The target is a PqqD family protein from Deinococcus.

Target sequence: MNQKYEVNPDVLVTDLDDELALLDPHTSRMYTLNAVGRAIWQALRVGGKREDQLVQVVTQEFDVAASQAQADIRTLLGDLDREGLVRRV

Starting nanobody, numbered sequentially along the chain: EVQLVESGGGLVQPGGSLRLSCAASGRTDSIHYMGWFRQAPGKGRELVASIRTSDDKTYYPDSVEGRFTISRDNAKRMVYLQMNSLRAEDTAVYYCAAMRDITDKNGDNYWGQGTQVTVSS

Modelled complex:
């Protein structure tokens, strides 16, 4: 897939130790990300990433099979995109 | 589906203490974190304390660490914020919040209506 994602720069981010809280200041909606989601978010903050690049990040940092990481990343990116927290570029 | 009601705000002198309470009701079984945010006039909301519901692990930003303590009474569905050594810059409306994981398809934000804390010299 050639589709890249990048974070919405308006989103306010707060560490919750090894997890993350995201606050959209325009909607006042708030969300938490677990440790894997936090790693994905931090990777996206560095610059736009494709799904396969995020699979590499997750499998290098966590003990998870690439097929499971891909499925989880696809779901998370869908949820983040739906909520306006990332955008397709 | 979750209702949050704050209480315990008020006027206090610098160096004083207040204890805020948050009563939670409704469907609380999917809440991942409870927390307190504050909003000073003309500013955005900022987190000042959080507690993870699975194990009561807490987090505080540097601005309040050592002065504020979040705690929870699960049986009473109460969350508390003990605020000590209060400063003028702590003046804000304080909001209780229930934070759900991003994958929760209900997606609802749960905020209380806020309680005013005023630290006046």
């Amino acid at each position: 897939m050639n589709q890249k994602y990048e974070v919405n720069p308006d989103v306010l981010v707060t560490d919750l130790d090894d997890e993350l809280a995201l606050l959209d200041p325009h909607t006042s909606r708030m969300y938490t990300l677990n440790a894997v989601g936090r790693a994905i978010w931090q990777a996206l903050r560095v610059g736009g990433k494709r799904e396969d690049q995020l699979v590499q990040v997750v499998t290098q940092e966590f003990d998870v099979a690439a097929s499971q990481a891909q499925a989880d990343i696809r779901t998370l990116l869908g949820d983040l995109d739906r909520e306006g927290l990332v955008r397709r570029v | 589906e979750v209702q949050l009601v704050e209480s315990g705000g008020g006027l206090v002198q610098p160096g004083g203490s207040l204890r805020l309470s948050c009563a939670a009701s409704g469907r609380t079984d999917s809440i991942h974190y409870m927390g307190w945010f504050r909003q000073a006039p003309g500013k955005g909301r900022e987190l000042v304390a959080s507690i993870r519901t699975s194990d009561d692990k807490t987090y505080y930003p540097d601005s309040v660490e050592g002065r504020f303590t979040i705690s929870r009474d699960n049986a009473k569905r109460m969350v508390y914020l003990q605020m000590n050594s209060l400063r003028a810059e702590d003046t804000a409306v304080y909001y209780c919040a229930a934070m759900r994981d991003i994958t929760d398809k209900n997606g609802d934000n749960y905020w209380g209506q806020g309680t005013q804390v005023t630290v006046s010299s």

Every structure and outcome here comes from a computational prediction, and none has been measured in an assay.

## Positions 100 and 107

What happens when the binder's CDR3 takes R100Q and G107E? The model finds this mutant less likely to bind than the starting design. R100 hydrogen-bonds through its backbone to the target's T32, while G107 has no steady contact. The mutant has no reliable pose. Both edits make the loop more negative, but their effects cannot be separated.

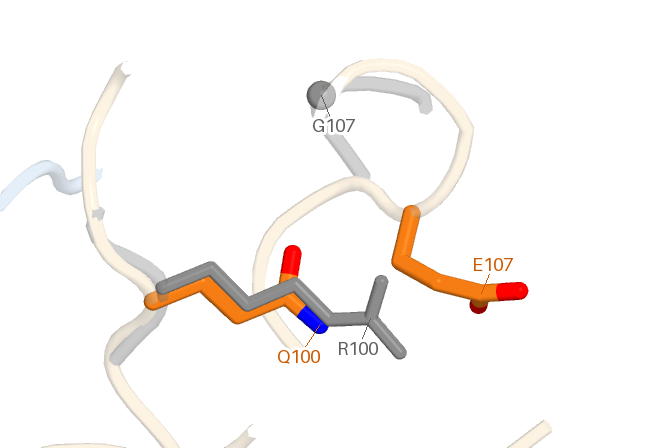
R100Q and G107E, with old side chains gray and new ones orange; target residues, blue in these close-ups, are too distant to appear. In every panel, a dashed line is a polar contact in that particular model; the description keeps to bonds found in a majority of the models.

## Leucine at 100

And R100L on its own? Binding is again less likely, by the model. Leucine keeps the backbone atoms that bond to the target's T32, yet no dependable pose emerges. The side chain evidently matters too, perhaps for its positive charge.

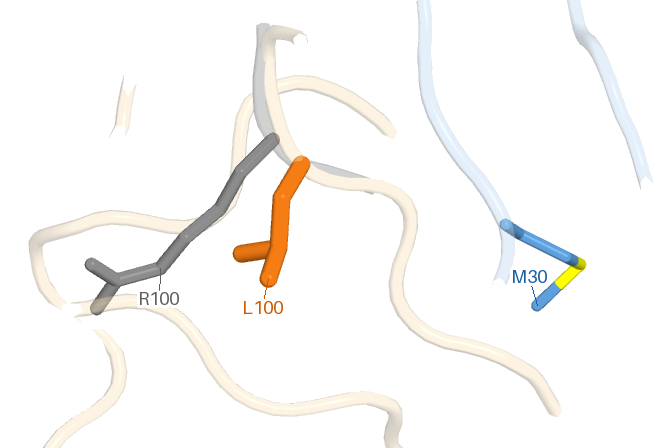
R100L beside the target's M30.

## Position 57

Does K57R in CDR2 make a difference? The predicted chance of binding is about the same, and the starting design remains the working design. Lysine packs against the target's D17 and forms a salt bridge with it. Arginine keeps the bridge, so either positive side chain seems to serve.

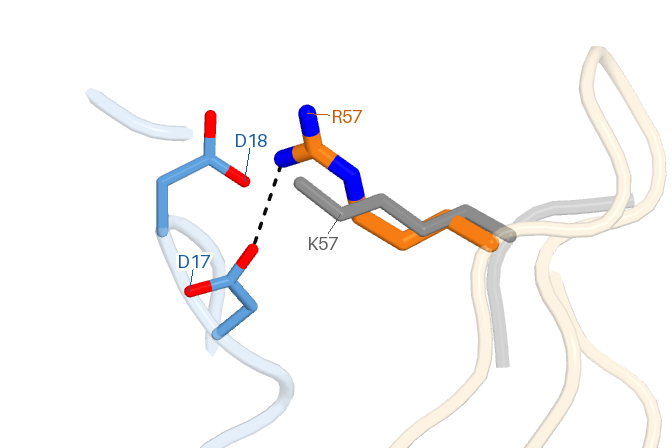
K57R with the target's D17 and D18.

## Positions 50 and 59

How do S50N and Y59G fare together in CDR2? This mutant is less likely to bind, by the model. S50 only grazes the target's L16, whereas Y59 rests on D15 and L16. Glycine removes that aromatic surface and asparagine may crowd the site; either could explain why the mutant cannot be placed with confidence.

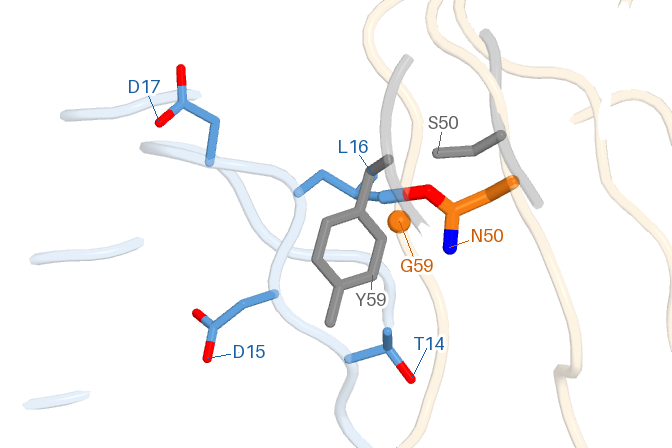
Y59G and S50N near the target's T14, D15, L16 and D17.

## Positions 34 and 56

What about M34L in CDR1 with D56G in CDR2? The model sees essentially no change in the likelihood of binding, and neither edit is kept. Neither position steadily touches the target before or after, which probably explains the tolerance.

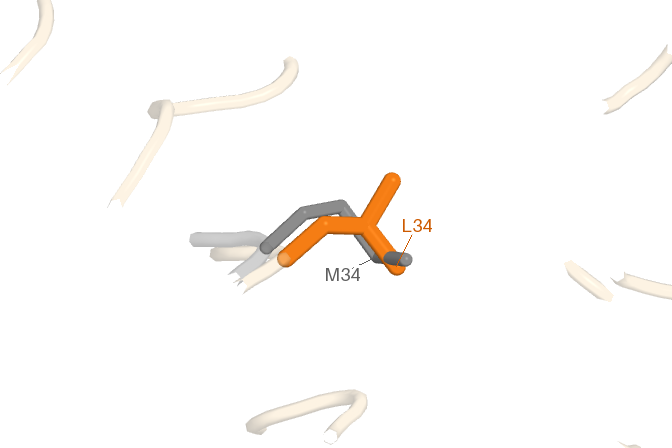
M34L, with no target residue near enough to draw.

## Lysine at 100

What does R100K do in CDR3? It makes binding more likely, by the model, and this mutant becomes the working design. Lysine keeps the backbone-to-backbone hydrogen bond with the target's T32 and adds packing against Y31. The binder's framework W111 also gains contact with the target's L23. Given the leucine result, the site seems to favor a positive charge, with the slimmer lysine fitting best.

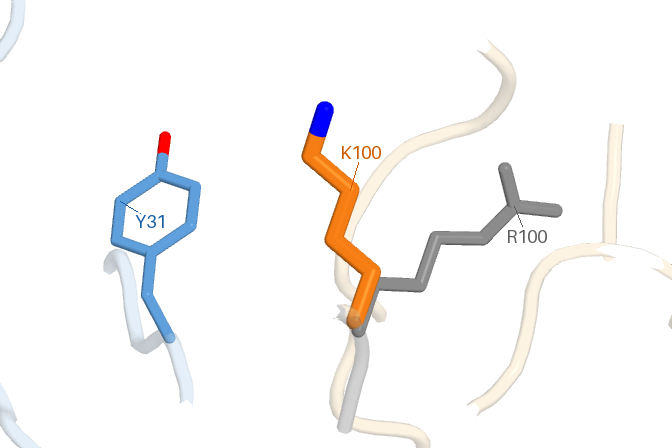
R100K beside the target's Y31.

## Positions 97 and 101

Now with K100 in place, what do A97T and D101E bring to CDR3? The model rates the mutant less likely to bind. Position 97 packs on the target's M30 either way. D101 brushes the target's T32, L33 and N34, but the longer glutamate comes near E19, where like charges may repel. The binder's R45 gains a hydrogen bond to the target's S28, while its H32, R52 and Y59 lose contacts with the target's T32, E19 and D15, respectively.

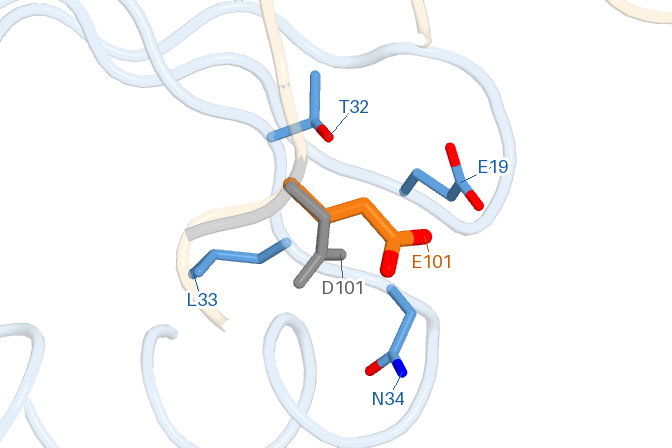
D101E among the target's E19, T32, L33 and N34.

## Positions 102 and 103

Suppose CDR3 takes I102H and T103H? Binding becomes far less likely, by the model. I102 nestles among the target's Y31, L33, D79, L80 and E83 and bonds backbone to backbone with T32. Histidine keeps only the Y31 contact, and the pose shifts. Position 103 trades light contact with the target's L76 and D79 for light contact with N34. A polar ring probably suits the largely hydrophobic site at 102 poorly, though both edits may contribute.

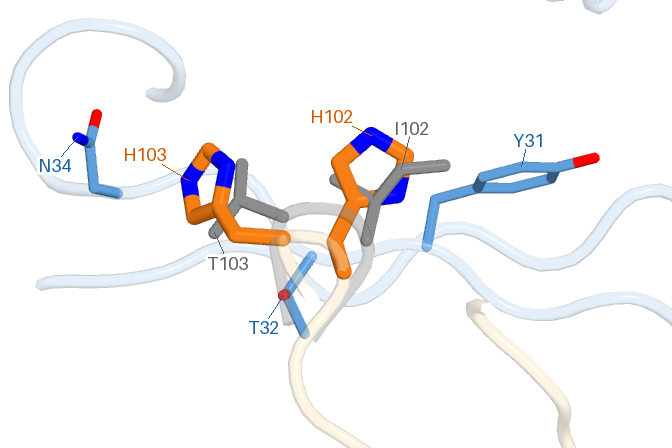
I102H and T103H with the target's Y31, T32 and N34, the old binder overlaid on the new pose.

## Positions 33 and 50

How does Y33I in CDR1 combine with S50Y in CDR2? The model judges this pair much less likely to bind. Y33 packs on the target's L16 and T32 and hydrogen-bonds to E19, a bond isoleucine's side chain cannot make. Tyrosine at 50 adds bulk where serine just reaches the target's L16. With no trustworthy pose, the cause stays open.

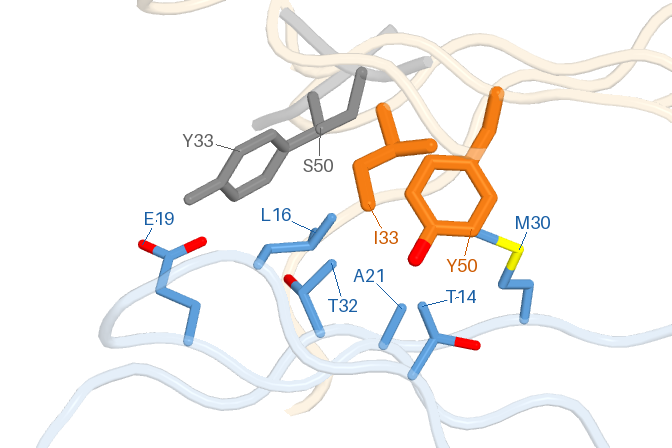
Y33I and S50Y near the target's T14, L16, E19, A21, M30 and T32.

## Positions 100 and 108

What follows from K100L and D108Y in CDR3? The predicted likelihood of binding falls sharply, and no convincing pose remains. K100 lies against the target's Y31, and D108 forms a salt bridge with the target's R29 that tyrosine cannot replace. Leucine at 100 has already been unfavorable alone, so the tyrosine's share is uncertain.

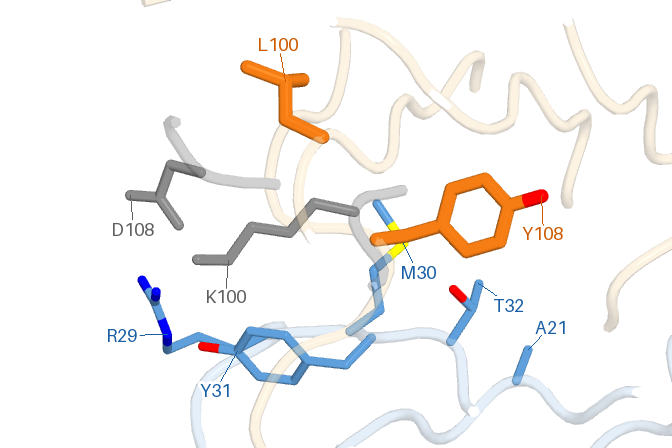
D108Y and K100L, overlaid on the earlier pose, with the target's A21, R29, M30, Y31 and T32.

## Position 103

Does T103L in CDR3 change the odds? By the model, the mutant is less likely to bind. Threonine skims the target's L76 and D79, while leucine packs against L76. However, the binder's H32 loses its hydrogen bond to the target's T32, so the new contact may come at a cost to the fit elsewhere.

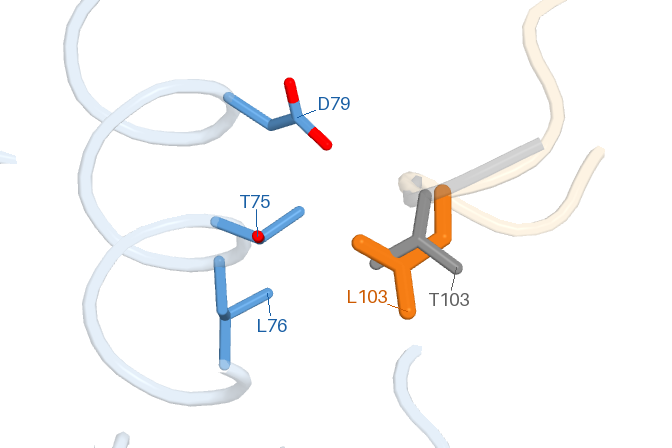
T103L beside the target's T75, L76 and D79.

## Valine at 50

And S50V alone in CDR2? The model makes binding less likely. Valine turns serine's glancing contact with the target's L16 into packing, and the binder's R52 gains a salt bridge to the target's D18. Yet the binder's H32 loses its bond to the target's T32, and its I102 loses contact with D79. Every larger residue tried at 50 belongs to a poorer mutant, suggesting that space is tight.

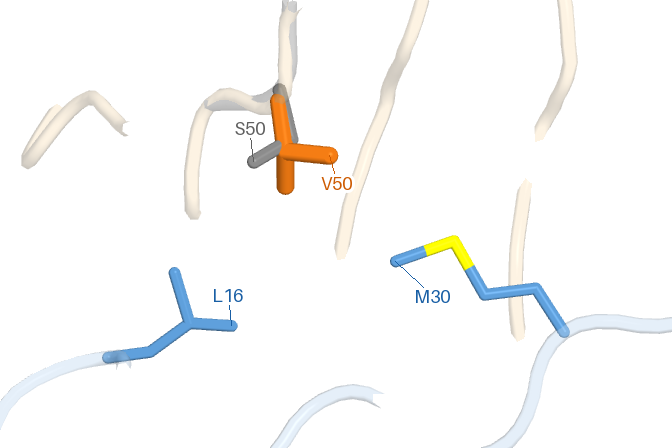
S50V with the target's L16 and M30, the old binder overlaid on the new pose.

## Positions 99 and 108

What if CDR3 carries M99I and D108Y? This mutant is far less likely to bind, by the model, and lacks a reliable pose. M99 lies on the target's M30 and T32, where a branched isoleucine may fit less well. D108Y again removes the charge that pairs with the target's R29. Both mutants carrying it fare badly, but neither isolates it.

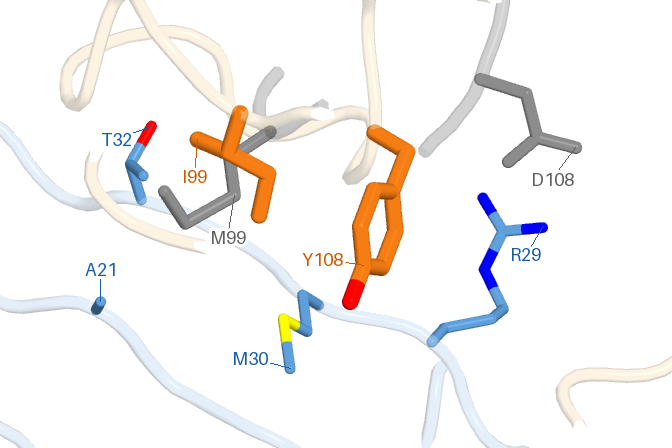
M99I and D108Y near the target's A21, R29, M30 and T32.

## Positions 33 and 101

Where do Y33G in CDR1 and D101L in CDR3 lead? They give a mutant that the model finds more likely to bind, and it becomes the working design. Glycine gives up tyrosine's contacts with the target's L16, E19 and T32, while leucine packs on T32 and N34, which aspartate only brushed.

The binder's H32 now packs on the target's T32 and hydrogen-bonds to E19 instead. Its R52 gains a salt bridge to the target's D18, as its K57 lets go of D17. Replacing an acid with a hydrophobic side chain near the target's E19 plausibly helps, but the credit belongs to the pair.

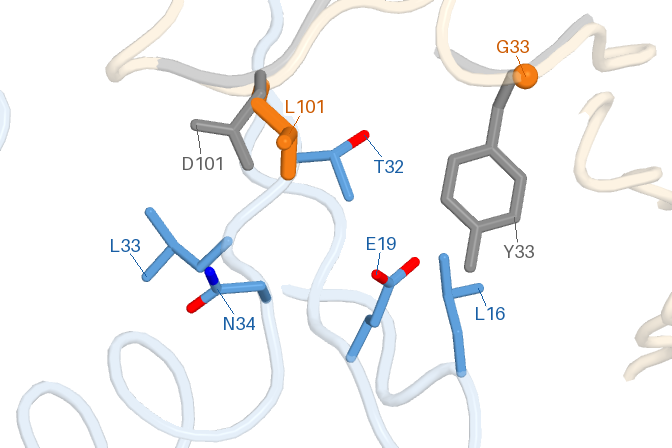
D101L and Y33G with the target's L16, E19, T32, L33 and N34.

## Positions 59 and 102

How about Y59V in CDR2 with I102T in CDR3? Binding is much less likely in the model, which finds no firm pose. In the working design, Y59 covers the target's T14 and L16, and I102 sits among Y31, L33, D79 and L80. Both replacements are smaller, and threonine is more polar, so packing may suffer at both sites.

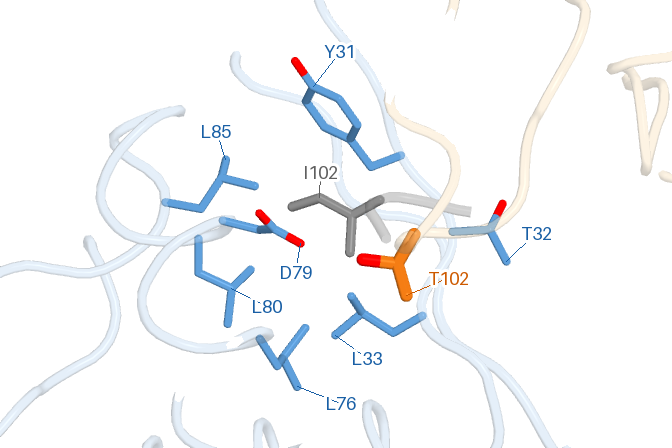
I102T, overlaid on the earlier pose, with the target's Y31, T32, L33, L76, D79, L80 and L85.

## Positions 33 and 109

What comes of G33R in CDR1 and N109S in CDR3? By the model, binding is more likely, so this mutant is the new working design. Where glycine had no steady contact, arginine packs on the target's L16 and forms a salt bridge with E19. Serine, like asparagine, packs on the target's M30 and hydrogen-bonds to its backbone. The new contacts point to arginine, although it is not tested alone.

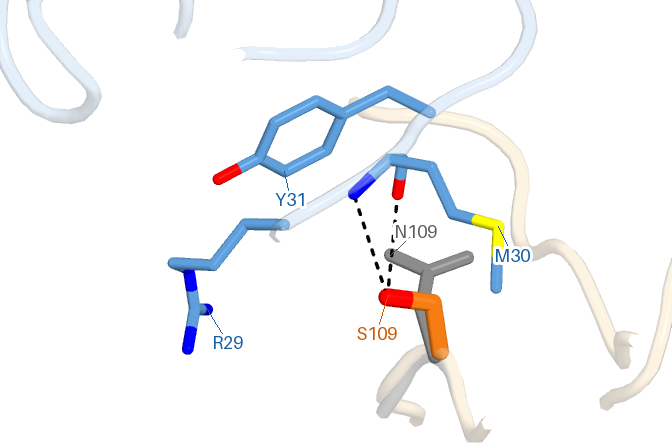
N109S beside the target's R29, M30 and Y31.

## Positions 101 and 109

What is the effect of L101T and S109F in CDR3? The mutant is far less likely to bind, by the model, and is set aside. Threonine loses leucine's packing on the target's T32 and N34. Phenylalanine abandons the target's M30 for L23, D24, S28 and R29, with a backbone bond to S28. The pose shifts, and the binder's H32 and F37 lose the target's E19 and M30, respectively. The new contacts may reflect a bulky ring pushing the binder out of place.

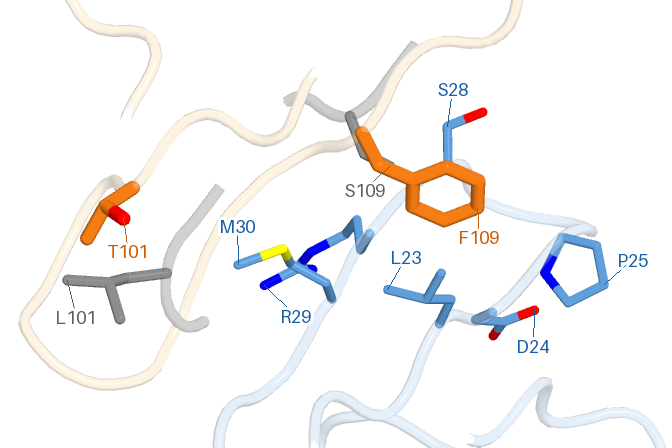
S109F and L101T with the target's L23, D24, P25, S28, R29 and M30, the old binder overlaid on the new pose.

## What this target wants

The best design carries Y33R, R100K, D101L and N109S. The model rates it far more likely to bind than the start, with moderate confidence in its interface.

Final sequence: EVQLVESGGGLVQPGGSLRLSCAASGRTDSIHRMGWFRQAPGKGRELVASIRTSDDKTYYPDSVEGRFTISRDNAKRMVYLQMNSLRAEDTAVYYCAAMKLITDKNGDSYWGQGTQVTVSS

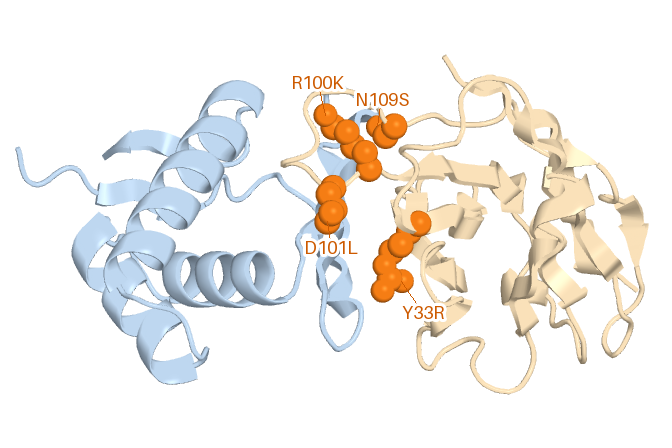
The final complex, with the target pale blue, the binder pale orange and the changed side chains as orange spheres.

The predictions favor a CDR3 that lies along the target's M30 to N34, with backbone bonds from binder positions 100 and 102 to the target's T32. They favor lysine at 100, leucine at 101 and isoleucine at 102, the last reaching the target's Y31, L33 and L80. The binder's F37, A97, M99 and W111 surround the target's M30, and a small polar residue at 109 bonds to that methionine's backbone.

Around this core, the favored design matches charges. The binder's R33, R52 and K57 meet the target's acidic D18 and E19, its K105 pairs with the target's D79, and its D108 with the target's R29. An aromatic residue at binder position 59 covers the target's L16.

The predictions argue against leucine at 100 or 103 and against enlarging S50. With less certainty, since these edits come in pairs, they also discourage an acid at 101, a polar residue at 102, bulk at 109, and the loss of Y59 or D108.